# Antibody Fv variants against an excisionase-family DNA-binding domain

The target is an excisionase-family DNA-binding domain from Mycolicibacterium.

Target sequence: MSQDRVRLDAVGDMLTTAQAAKLLGVSQNSIRRYARDGLIPAHKVGKRLLRFRRDDLIRLISKSDKSA

Starting Fv, numbered sequentially along each chain: VH: EVQLLESGGGLVQPGGSLRLSCAASGFTVDEYDMSWVRQAPGKGLEWVSSITLEEDDTYYADSVKGRFTISRDNSKNTLYLQMNSLRAEDTAVYYCARHAEDLPNEPPEDDVWGQGTTVTVSS VL: QAVLTQPASLSASPGASASLTCTLRSGINVGFKAIYWYQQKPGSPPQYLLRYSSDSTKQQGSGVPSRFSGSKDASANAGILLISGLQSEDEADYYCMISHDDSDVFGGGTKLTVL

The predicted pose of the binder on its target:
């Protein structure tokens, strides 16, 4: 139950590159570039998949608004 | 130990074609962003092309767009650069590079470069 | 306008420190970029030194001595490579790089001479 709930919640809390791009209104390549620049942490799942915490993406939006 | 070894360079006339290869060992090429970077004689480094670990999306410098194609063959663990319509200004040493991201759930990893292969475009 | 500007040359004495700058073009904020640094000796490929985004988001290359470090100067819009305790083997060309738009962009390089 709790481990299954964490996985189900993690799908909602952990976004793919495509989902992150939609959330921020940017291209997928921009999401990969933000990860390379250290603006958001990227989590590798398996061999070729990246995942992003929703809270980290929301934090980037908030940080960008203050700096802009 | 991680290694990259480029090959396929040589002397070619303008308008000709070459395919460069980059054999990887110690890691799997489709698990990393990979790039080609060139250095003309006596000049600095110039990024040429990249391929992403996700979706194999490809990107090119404006100077090579439409003439060069980056690809990889995971069964041979090899990155390629197909170069068509070569020009004198394409003369350079071509390096293959592996990028690593800052991944909190992975150990830190270096960017890794090969030794380079020389392309000379001359009549 | 070059995306990255590095001084062409810099000289420093053995045992001293050298501060190599990598200035970003106006309109690109150094605060939002990871600055990659590479060393190249004559006849050799470039070697990765380090990358620096912030004190909490940085990575030293394997085998790179701790006397090499990265930082940023926000007022100058520049990345900084600091080499302390200079040794003769530090004489080399040094390149910075950033990811910008869909490209990676290198600076022109700085030739460091150790007297």
């Amino acid at each position: 139950m709790s481990q299954d709930r964490v996985r189900l919640d993690a799908v909602g809390d952990m976004l793919t590159t495509a989902q992150a791009a939609k959330l921020l209104g940017v291209s997928q390549n921009s999401i990969r570039r933000y990860a390379r620049d250290g603006l958001i942490p990227a989590h590798k799942v398996g061999k070729r998949l990246l995942r992003f915490r929703r809270d980290d993406l929301i934090r980037l939006i908030s940080k960008s608004d203050k700096s802009a | 130990e991680v290694q990259l070894l480029e090959s396929g360079g040589g002397l070619v006339q303008p308008g000709g074609s070459l395919r460069l290869s980059c054999a990887a060992s110690g890691f799997t090429v489709d698990e990393y962003d990979m790039s080609w970077v060139r250095q003309a004689p006596g000049k600095g480094l110039e990024w040429v092309s990249s391929i992403t670990l996700e979706e194999d999306d490809t990107y090119y410098a404006d100077s090579v767009k439409g003439r060069f194609t980056i690809s990889r063959d995971n069964s041979k663990n090899t990155l390629y650069l197909q170069m068509n319509s070569l020009r004198a200004e394409d003369t350079a040493v071509y390096y293959c590079a592996r990028h690593a991201e800052d991944l909190p759930n992975e150990p830190p990893e270096d960017d890794v470069w090969g030794q380079g292969t020389t392309v000379t475009v001359s009549s | 306008q070059a995306v990255l500007t590095q001084p062409a040359s810099l000289s420093a004495s053995p045992g001293a420190s050298a501060s190599l700058t990598c200035t970003l073009r106006s309109g690109i904020n150094v605060g939002f970029k990871a600055i990659y640094w590479y060393q190249q000796k004559p006849g050799s490929p470039p070697q990765y030194l380090l990358r620096y985004s912030s004190d909490s988001t940085k990575q030293q290359g394997s085998g790179v001595p701790s006397r090499f470090s990265g930082s940023k100067d926000a007022s100058a819009n520049a990345g900084i490579l600091l080499i302390s305790g200079l040794q003769s083997e530090d004489e080399a060309d040094y390149y910075c790089m950033i990811s910008h738009d869909d490209s990676d962009v290198f600076g022109g390089g700085t030739k460091l001479t150790v007297l």

All structures and binding outcomes described here are computed predictions, not measurements.

Design 1. The substitution is heavy-chain L53F, with the starting Fv as the template. In CDR-H2, Leu53 rests against target Arg48 and hydrogen-bonds to it through the backbone. The variant looks like a better binder than the template in the prediction. Phe53 keeps both interactions and also reaches target Lys44 and Leu50, probably because the ring covers more of their nonpolar surface. This design becomes the template.

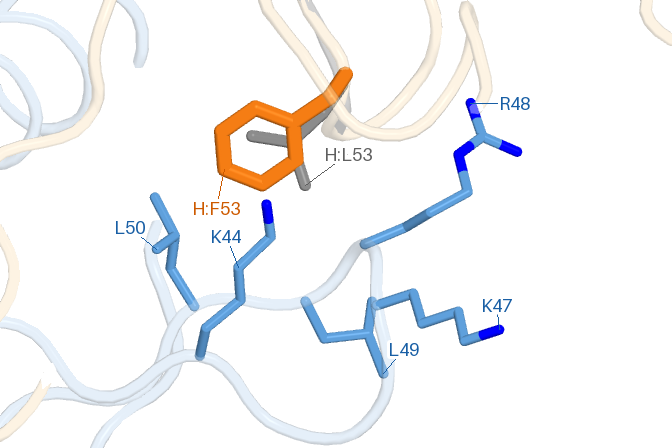
Heavy-chain L53F beside target Lys44, Arg48 and Leu50, with the old side chain in gray, the new one in orange and target residues in blue. Throughout, dashed lines are the polar contacts of just the one model drawn; some don't hold up in repeat predictions, and the text doesn't count them.

Design 2. Heavy-chain Y59A removes a CDR-H2 ring that lies against target Asn29. The predicted hold on the target is looser than the template's. Ala59 makes no lasting contact, and the Fv docks differently, which suggests that the tyrosine helps set its orientation. The template is unchanged.

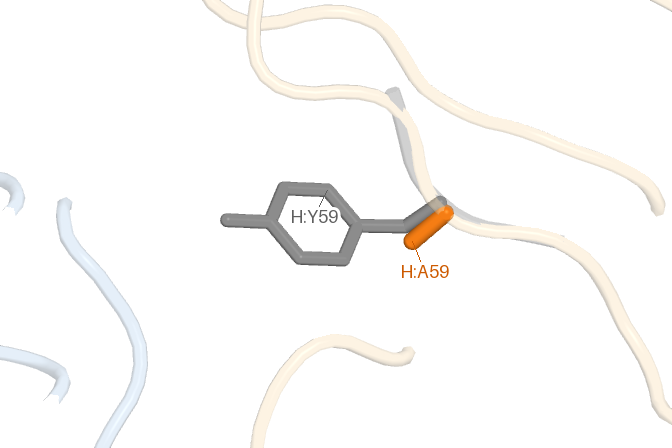
Heavy-chain Y59A, with the old binder laid onto the new pose and no target residue near enough to be drawn.

Design 3. Light-chain F32A shortens a CDR-L1 residue that only grazes target Leu39 and Ser64. The computed consequence for complex formation is a large loss. The variant cannot be placed reliably on the target, and such light contacts do not explain so large an effect. Phe32 stays.

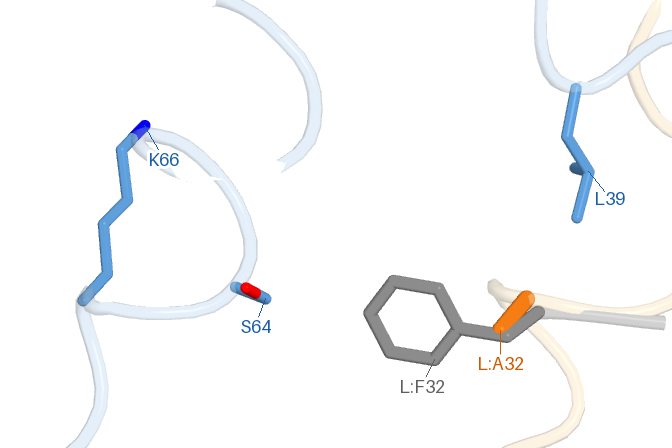
Light-chain F32A with target Leu39, Ser64 and Lys66.

Design 4. Heavy-chain D57Y replaces a CDR-H2 aspartate that forms a salt bridge with target Arg32. Predicted binding is weaker than that of the template. The Fv sits differently, with Tyr57 against target Ala18, and that contact apparently does not repay the lost charge pairing. Asp57 stays.

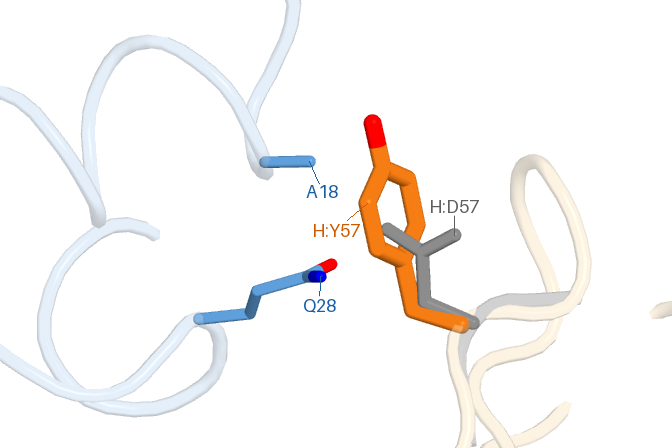
Heavy-chain D57Y with target Ala18 and Gln28, the old binder laid onto the new pose.

Design 5. Heavy-chain Y59L puts a branched aliphatic side chain where tyrosine meets target Asn29. The result is greatly weakened binding in the model. No dependable arrangement of the complex emerges. Since alanine also falls short, the position seems to need the flat ring or its hydroxyl, though the contacts do not show why leucine fares worse. Tyr59 stays.

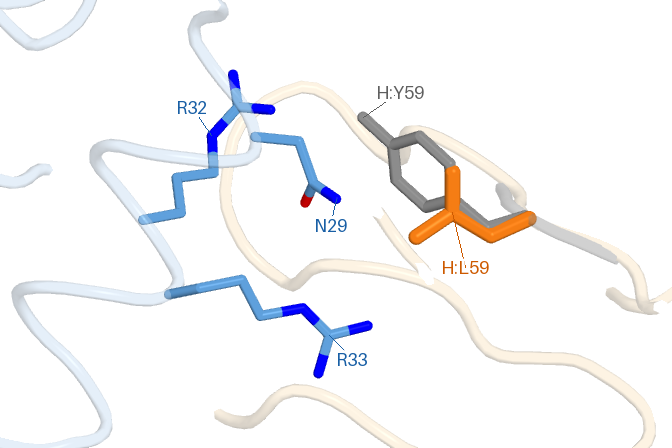
Heavy-chain Y59L with target Asn29, Arg32 and Arg33, the variant laid onto the template's pose.

Design 6. Heavy-chain E54D shortens a CDR-H2 acid by one methylene. Glu54 pairs with target Arg32, hydrogen-bonds to target Thr17 and the backbone of target Leu50, and lies against that arginine and leucine. The variant is predicted to be a far worse binder than the template. Asp54 keeps the salt bridge and packing but loses the hydrogen bonds, while heavy-chain Pro104 leaves target Ala42. Reach therefore appears to matter as well as charge, and Glu54 stays.

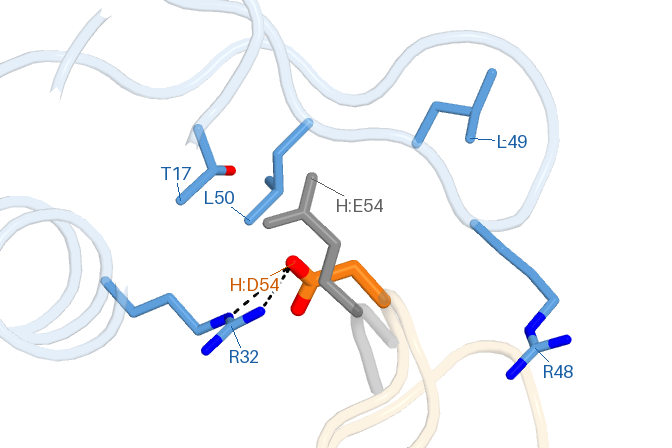
Heavy-chain E54D with target Thr17, Arg32 and Leu50.

Design 7. Heavy-chain E54L is combined with light-chain A34K. The glutamate engages target Thr17, Arg32 and Leu50, and the CDR-L1 alanine touches target Asp37. The modelled hold is far looser, and the docking is too uncertain to read. Leucine cannot make the glutamate's polar bonds, in keeping with design 6, but lysine may also crowd the alanine's site. The effects cannot be separated, and neither substitution is kept.

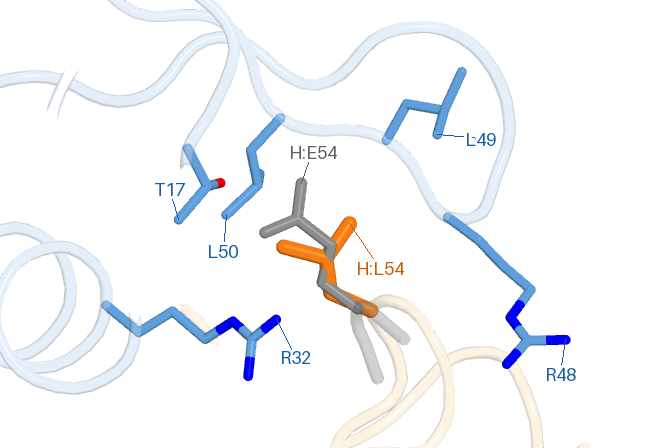
Heavy-chain E54L with target Thr17, Arg32 and Leu50.

Design 8. Heavy-chain H99Q and L103D both alter CDR-H3, where His99 lies against target Arg36 and Leu103 against target Ala42 and Lys44. For complex formation, the prediction is a large loss. The Fv finds no reliable placement. A carboxylate may be costly where leucine made nonpolar contact, and the histidine ring may also be missed, but neither change is isolated. The template stands.

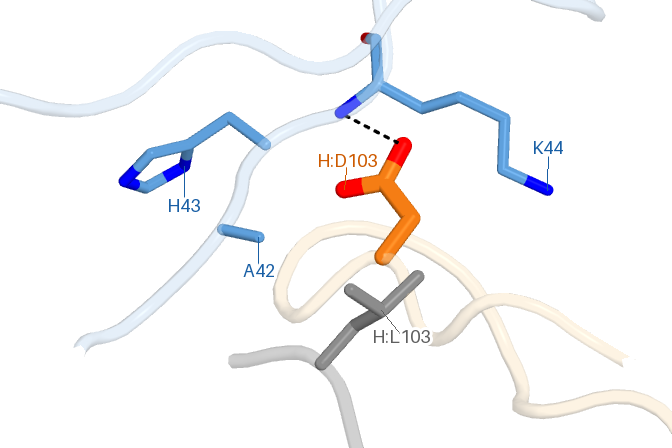
Heavy-chain L103D with target Ala42, His43 and Lys44.

Design 9. Heavy-chain D102P comes with light-chain S53L. The CDR-H3 aspartate shares a backbone-to-backbone hydrogen bond with target Arg36, and the CDR-L2 serine bonds to the backbone of target Asp37. Computed binding is stronger than that of the template. The proline now rests on target Arg36 and the leucine on target Leu39. Light-chain Phe32 settles against target Leu60, Lys63 and Ser64, while heavy-chain Pro104 loses target Pro41 and Ala42. A stiffer loop, added nonpolar contact or both could be responsible. Both substitutions enter the template.

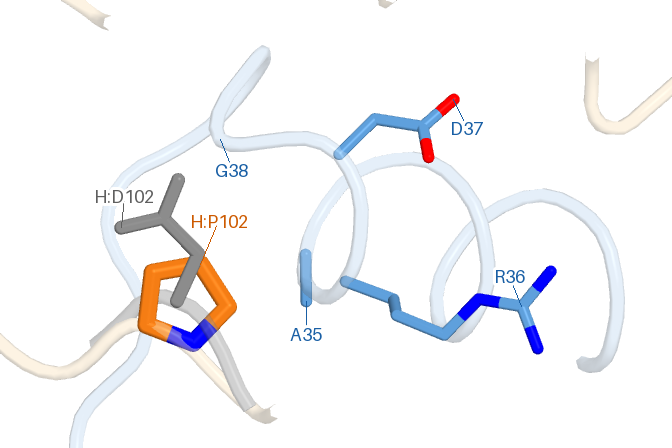
Heavy-chain D102P with target Ala35, Arg36, Asp37 and Gly38.

Design 10. Heavy-chain E101W and D110E change CDR-H3, where Glu101 touches target Arg36 and Asp110 has no consistent partner on the target. The expected consequence is roughly preserved binding. Trp101 spreads over target Ala35, Arg36 and Leu50, and Glu110 remains out of contact. The broader contact brings no evident net benefit, perhaps because the bulky ring is costly to accommodate. Neither substitution is carried forward.

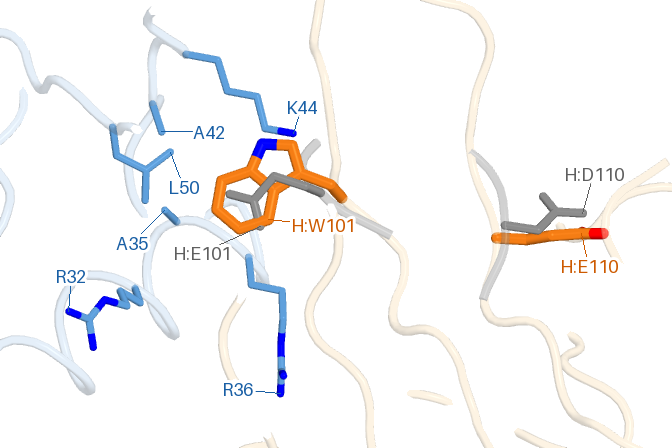
Heavy-chain E101W and D110E with target Ala35, Arg36 and Leu50.

Design 11. Light-chain D102T and D104A remove two CDR-L3 acids. Asp102 hydrogen-bonds to target Asn29 and, through its backbone, to target Arg33, while Asp104 forms salt bridges with target Arg33 and Arg36. In the model, this variant looks like a much poorer binder than the template. It has no trustworthy docked structure. Losing negative charge beside the arginines is a likely cause, although each substitution's share is unknown. Both aspartates stay.

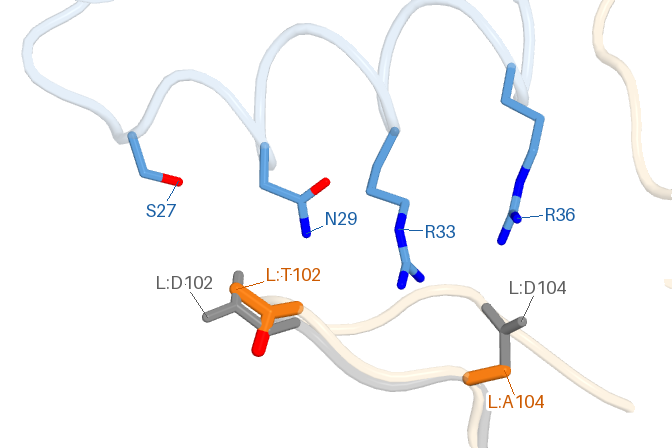
Light-chain D102T and D104A with target Asn29, Arg33 and Arg36, the variant laid onto the template's pose.

Design 12. Heavy-chain D30T replaces a CDR-H1 aspartate that leans on target Arg48 and bonds to it through the backbone. The predicted grip on the target is much looser. Thr30 keeps the hydrogen bond but loses the packing. That alone hardly explains the size of the drop, and the loss of negative charge near a basic loop may contribute. Asp30 stays.

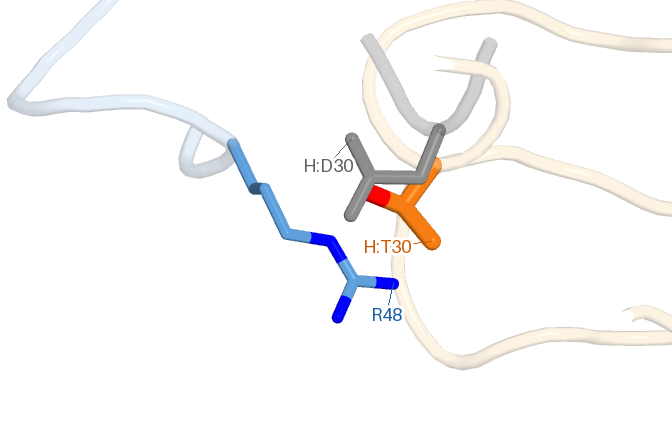
Heavy-chain D30T with target Arg48.

Design 13. Light-chain D104P replaces the aspartate that pairs with target Arg33 and Arg36. Complex formation suffers a large predicted loss. The proline touches target Arg33 but cannot form salt bridges. Light-chain Ser99 and Ser103 lose their hydrogen bonds to that arginine, and light-chain Phe32 leaves target Leu60. Heavy-chain Pro102 and Pro104 gain contact with target Ala35 and Ala42, respectively, apparently too little to offset the disrupted polar network. The aspartate stays.

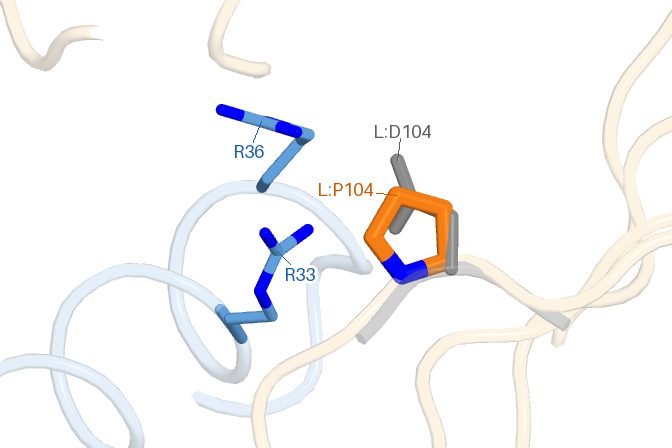
Light-chain D104P with target Arg33 and Arg36.

Design 14. Heavy-chain E101L exchanges the glutamate lying against target Arg36 for a nonpolar residue of similar size. Binding is predicted to be stronger than that of the template. Leu101 sits against target Ala35. The glutamate made no salt bridge with the target, so leucine plausibly offers hydrophobic contact without the cost of partly burying a charge. This substitution joins the template.

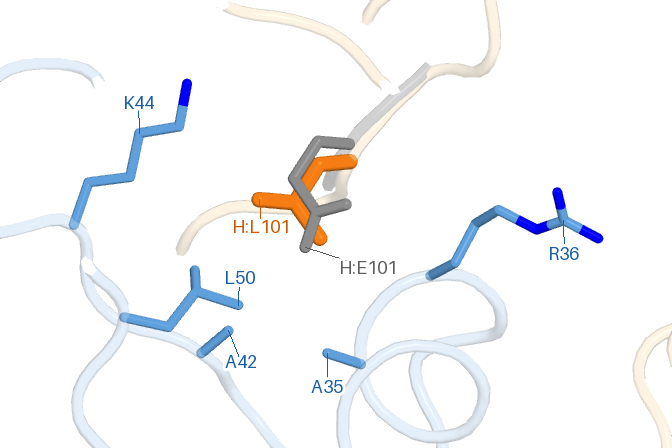
Heavy-chain E101L with target Ala35, Arg36, Lys44 and Leu50.

Design 15. Heavy-chain L101S is paired with light-chain D102N. The leucine touches target Ala35, and the aspartate packs against target Asn29 and hydrogen-bonds to it and to target Arg33. The modelled consequence is weakened binding. The serine merely brushes target Lys44, while the asparagine keeps the hydrogen bonds. Among other shifts, heavy-chain Pro102 moves from target Arg36 to Ala35, and heavy-chain Leu103 loses target Ala42. Either reduced nonpolar contact or lost charge could account for the result. The template stands.

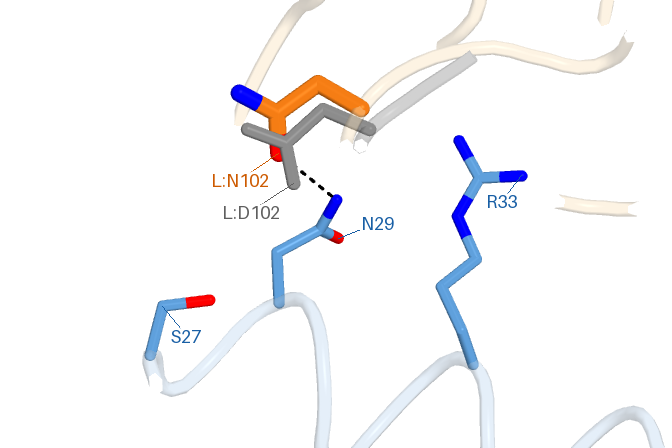
Light-chain D102N with target Ser27, Asn29 and Arg33.

Design 16. Heavy-chain D30E and H99E alter residues that pack against and hydrogen-bond to target Arg48 and Arg36, respectively. The variant looks neither better nor worse than the template in predicted binding. Glu99 forms salt bridges with target Arg33 and Arg36, and Glu30 keeps its packing without the backbone bond. Light-chain Asp102 and Ser103 lose their backbone bonds to target Arg33, and heavy-chain Glu54 no longer packs against target Arg32. Gains and losses may cancel, and neither substitution is kept.

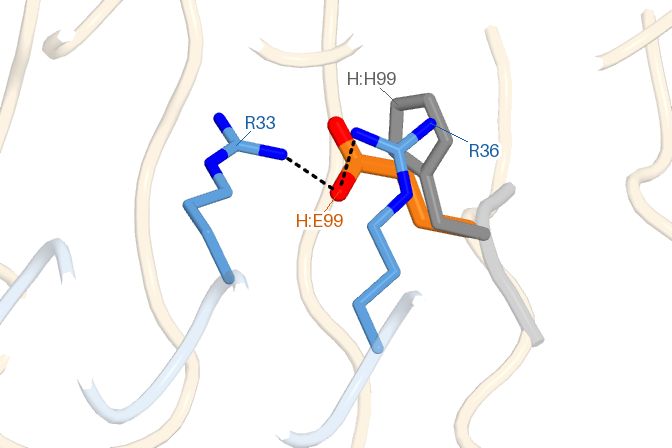
Heavy-chain H99E with target Arg33 and Arg36.

Design 17. Light-chain S99G and D104E change CDR-L3, where Ser99 hydrogen-bonds to target Arg33 and Asp104 pairs with target Arg33 and Arg36. The computed hold is about as tight as before. Gly99 scarcely meets the target, but Glu104 keeps the salt bridges. Heavy-chain Asp33 now pairs with target Arg36 and heavy-chain Leu101 reaches target Lys44, while light-chain Asp102 and Ser103 lose their backbone bonds to target Arg33. Retaining the acid probably makes this rearrangement tolerable. The template is unchanged.

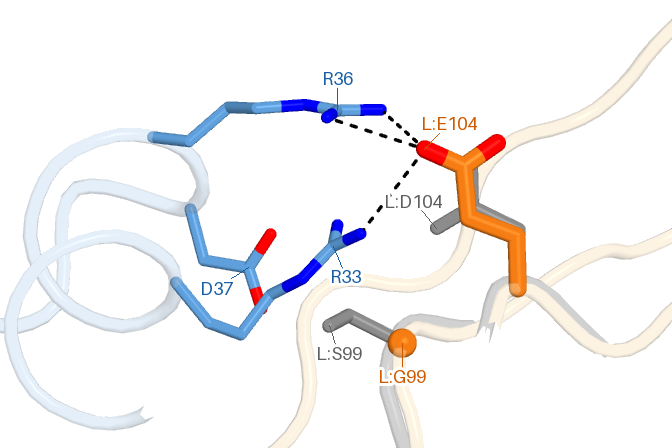
Light-chain D104E and S99G with target Arg33, Arg36 and Asp37.

The best design overall is design 14, which carries heavy-chain L53F, E101L and D102P with light-chain S53L. It is predicted to bind far better than the starting Fv, and its interface is modelled with confidence.

Final sequence: VH: EVQLLESGGGLVQPGGSLRLSCAASGFTVDEYDMSWVRQAPGKGLEWVSSITFEEDDTYYADSVKGRFTISRDNSKNTLYLQMNSLRAEDTAVYYCARHALPLPNEPPEDDVWGQGTTVTVSS VL: QAVLTQPASLSASPGASASLTCTLRSGINVGFKAIYWYQQKPGSPPQYLLRYLSDSTKQQGSGVPSRFSGSKDASANAGILLISGLQSEDEADYYCMISHDDSDVFGGGTKLTVL

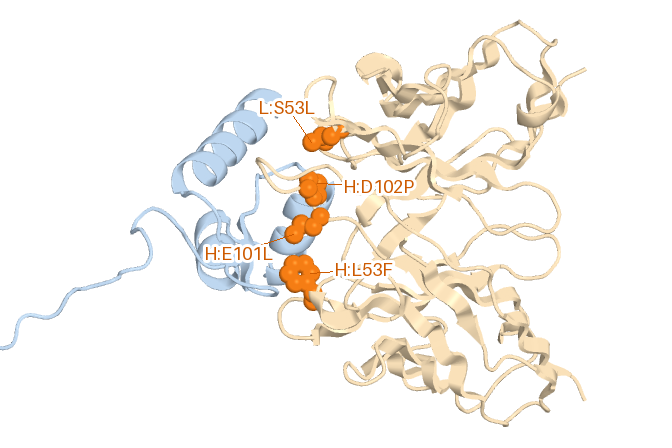
The whole final complex, with the target in pale blue, the binder in pale orange and side chains that differ from the start as orange spheres.

Against this target, the predictions favor well-placed acids facing its arginines. Heavy-chain Glu54 and Asp57 meet target Arg32, with the glutamate's length apparently needed for hydrogen bonds to target Thr17 and Leu50. Light-chain Asp104 meets target Arg33 and Arg36, and heavy-chain Asp30 sits beside target Arg48. Glutamate seems tolerated in place of these last two aspartates, though each was tried only alongside another substitution.

Around those charges, the predictions favor aromatic rings at heavy-chain 53 and 59 and light-chain 32, and a medium-sized nonpolar side chain at heavy-chain 101, next to target Ala35. Heavy-chain Pro102 and light-chain Leu53 are supported as a pair. Heavy-chain Leu103 and light-chain Ala34 and Asp102 look worth keeping, although that evidence comes only from combined substitutions. The changes to avoid are neutralizing the key acids, shortening heavy-chain Glu54 and trading those aromatic rings for smaller side chains.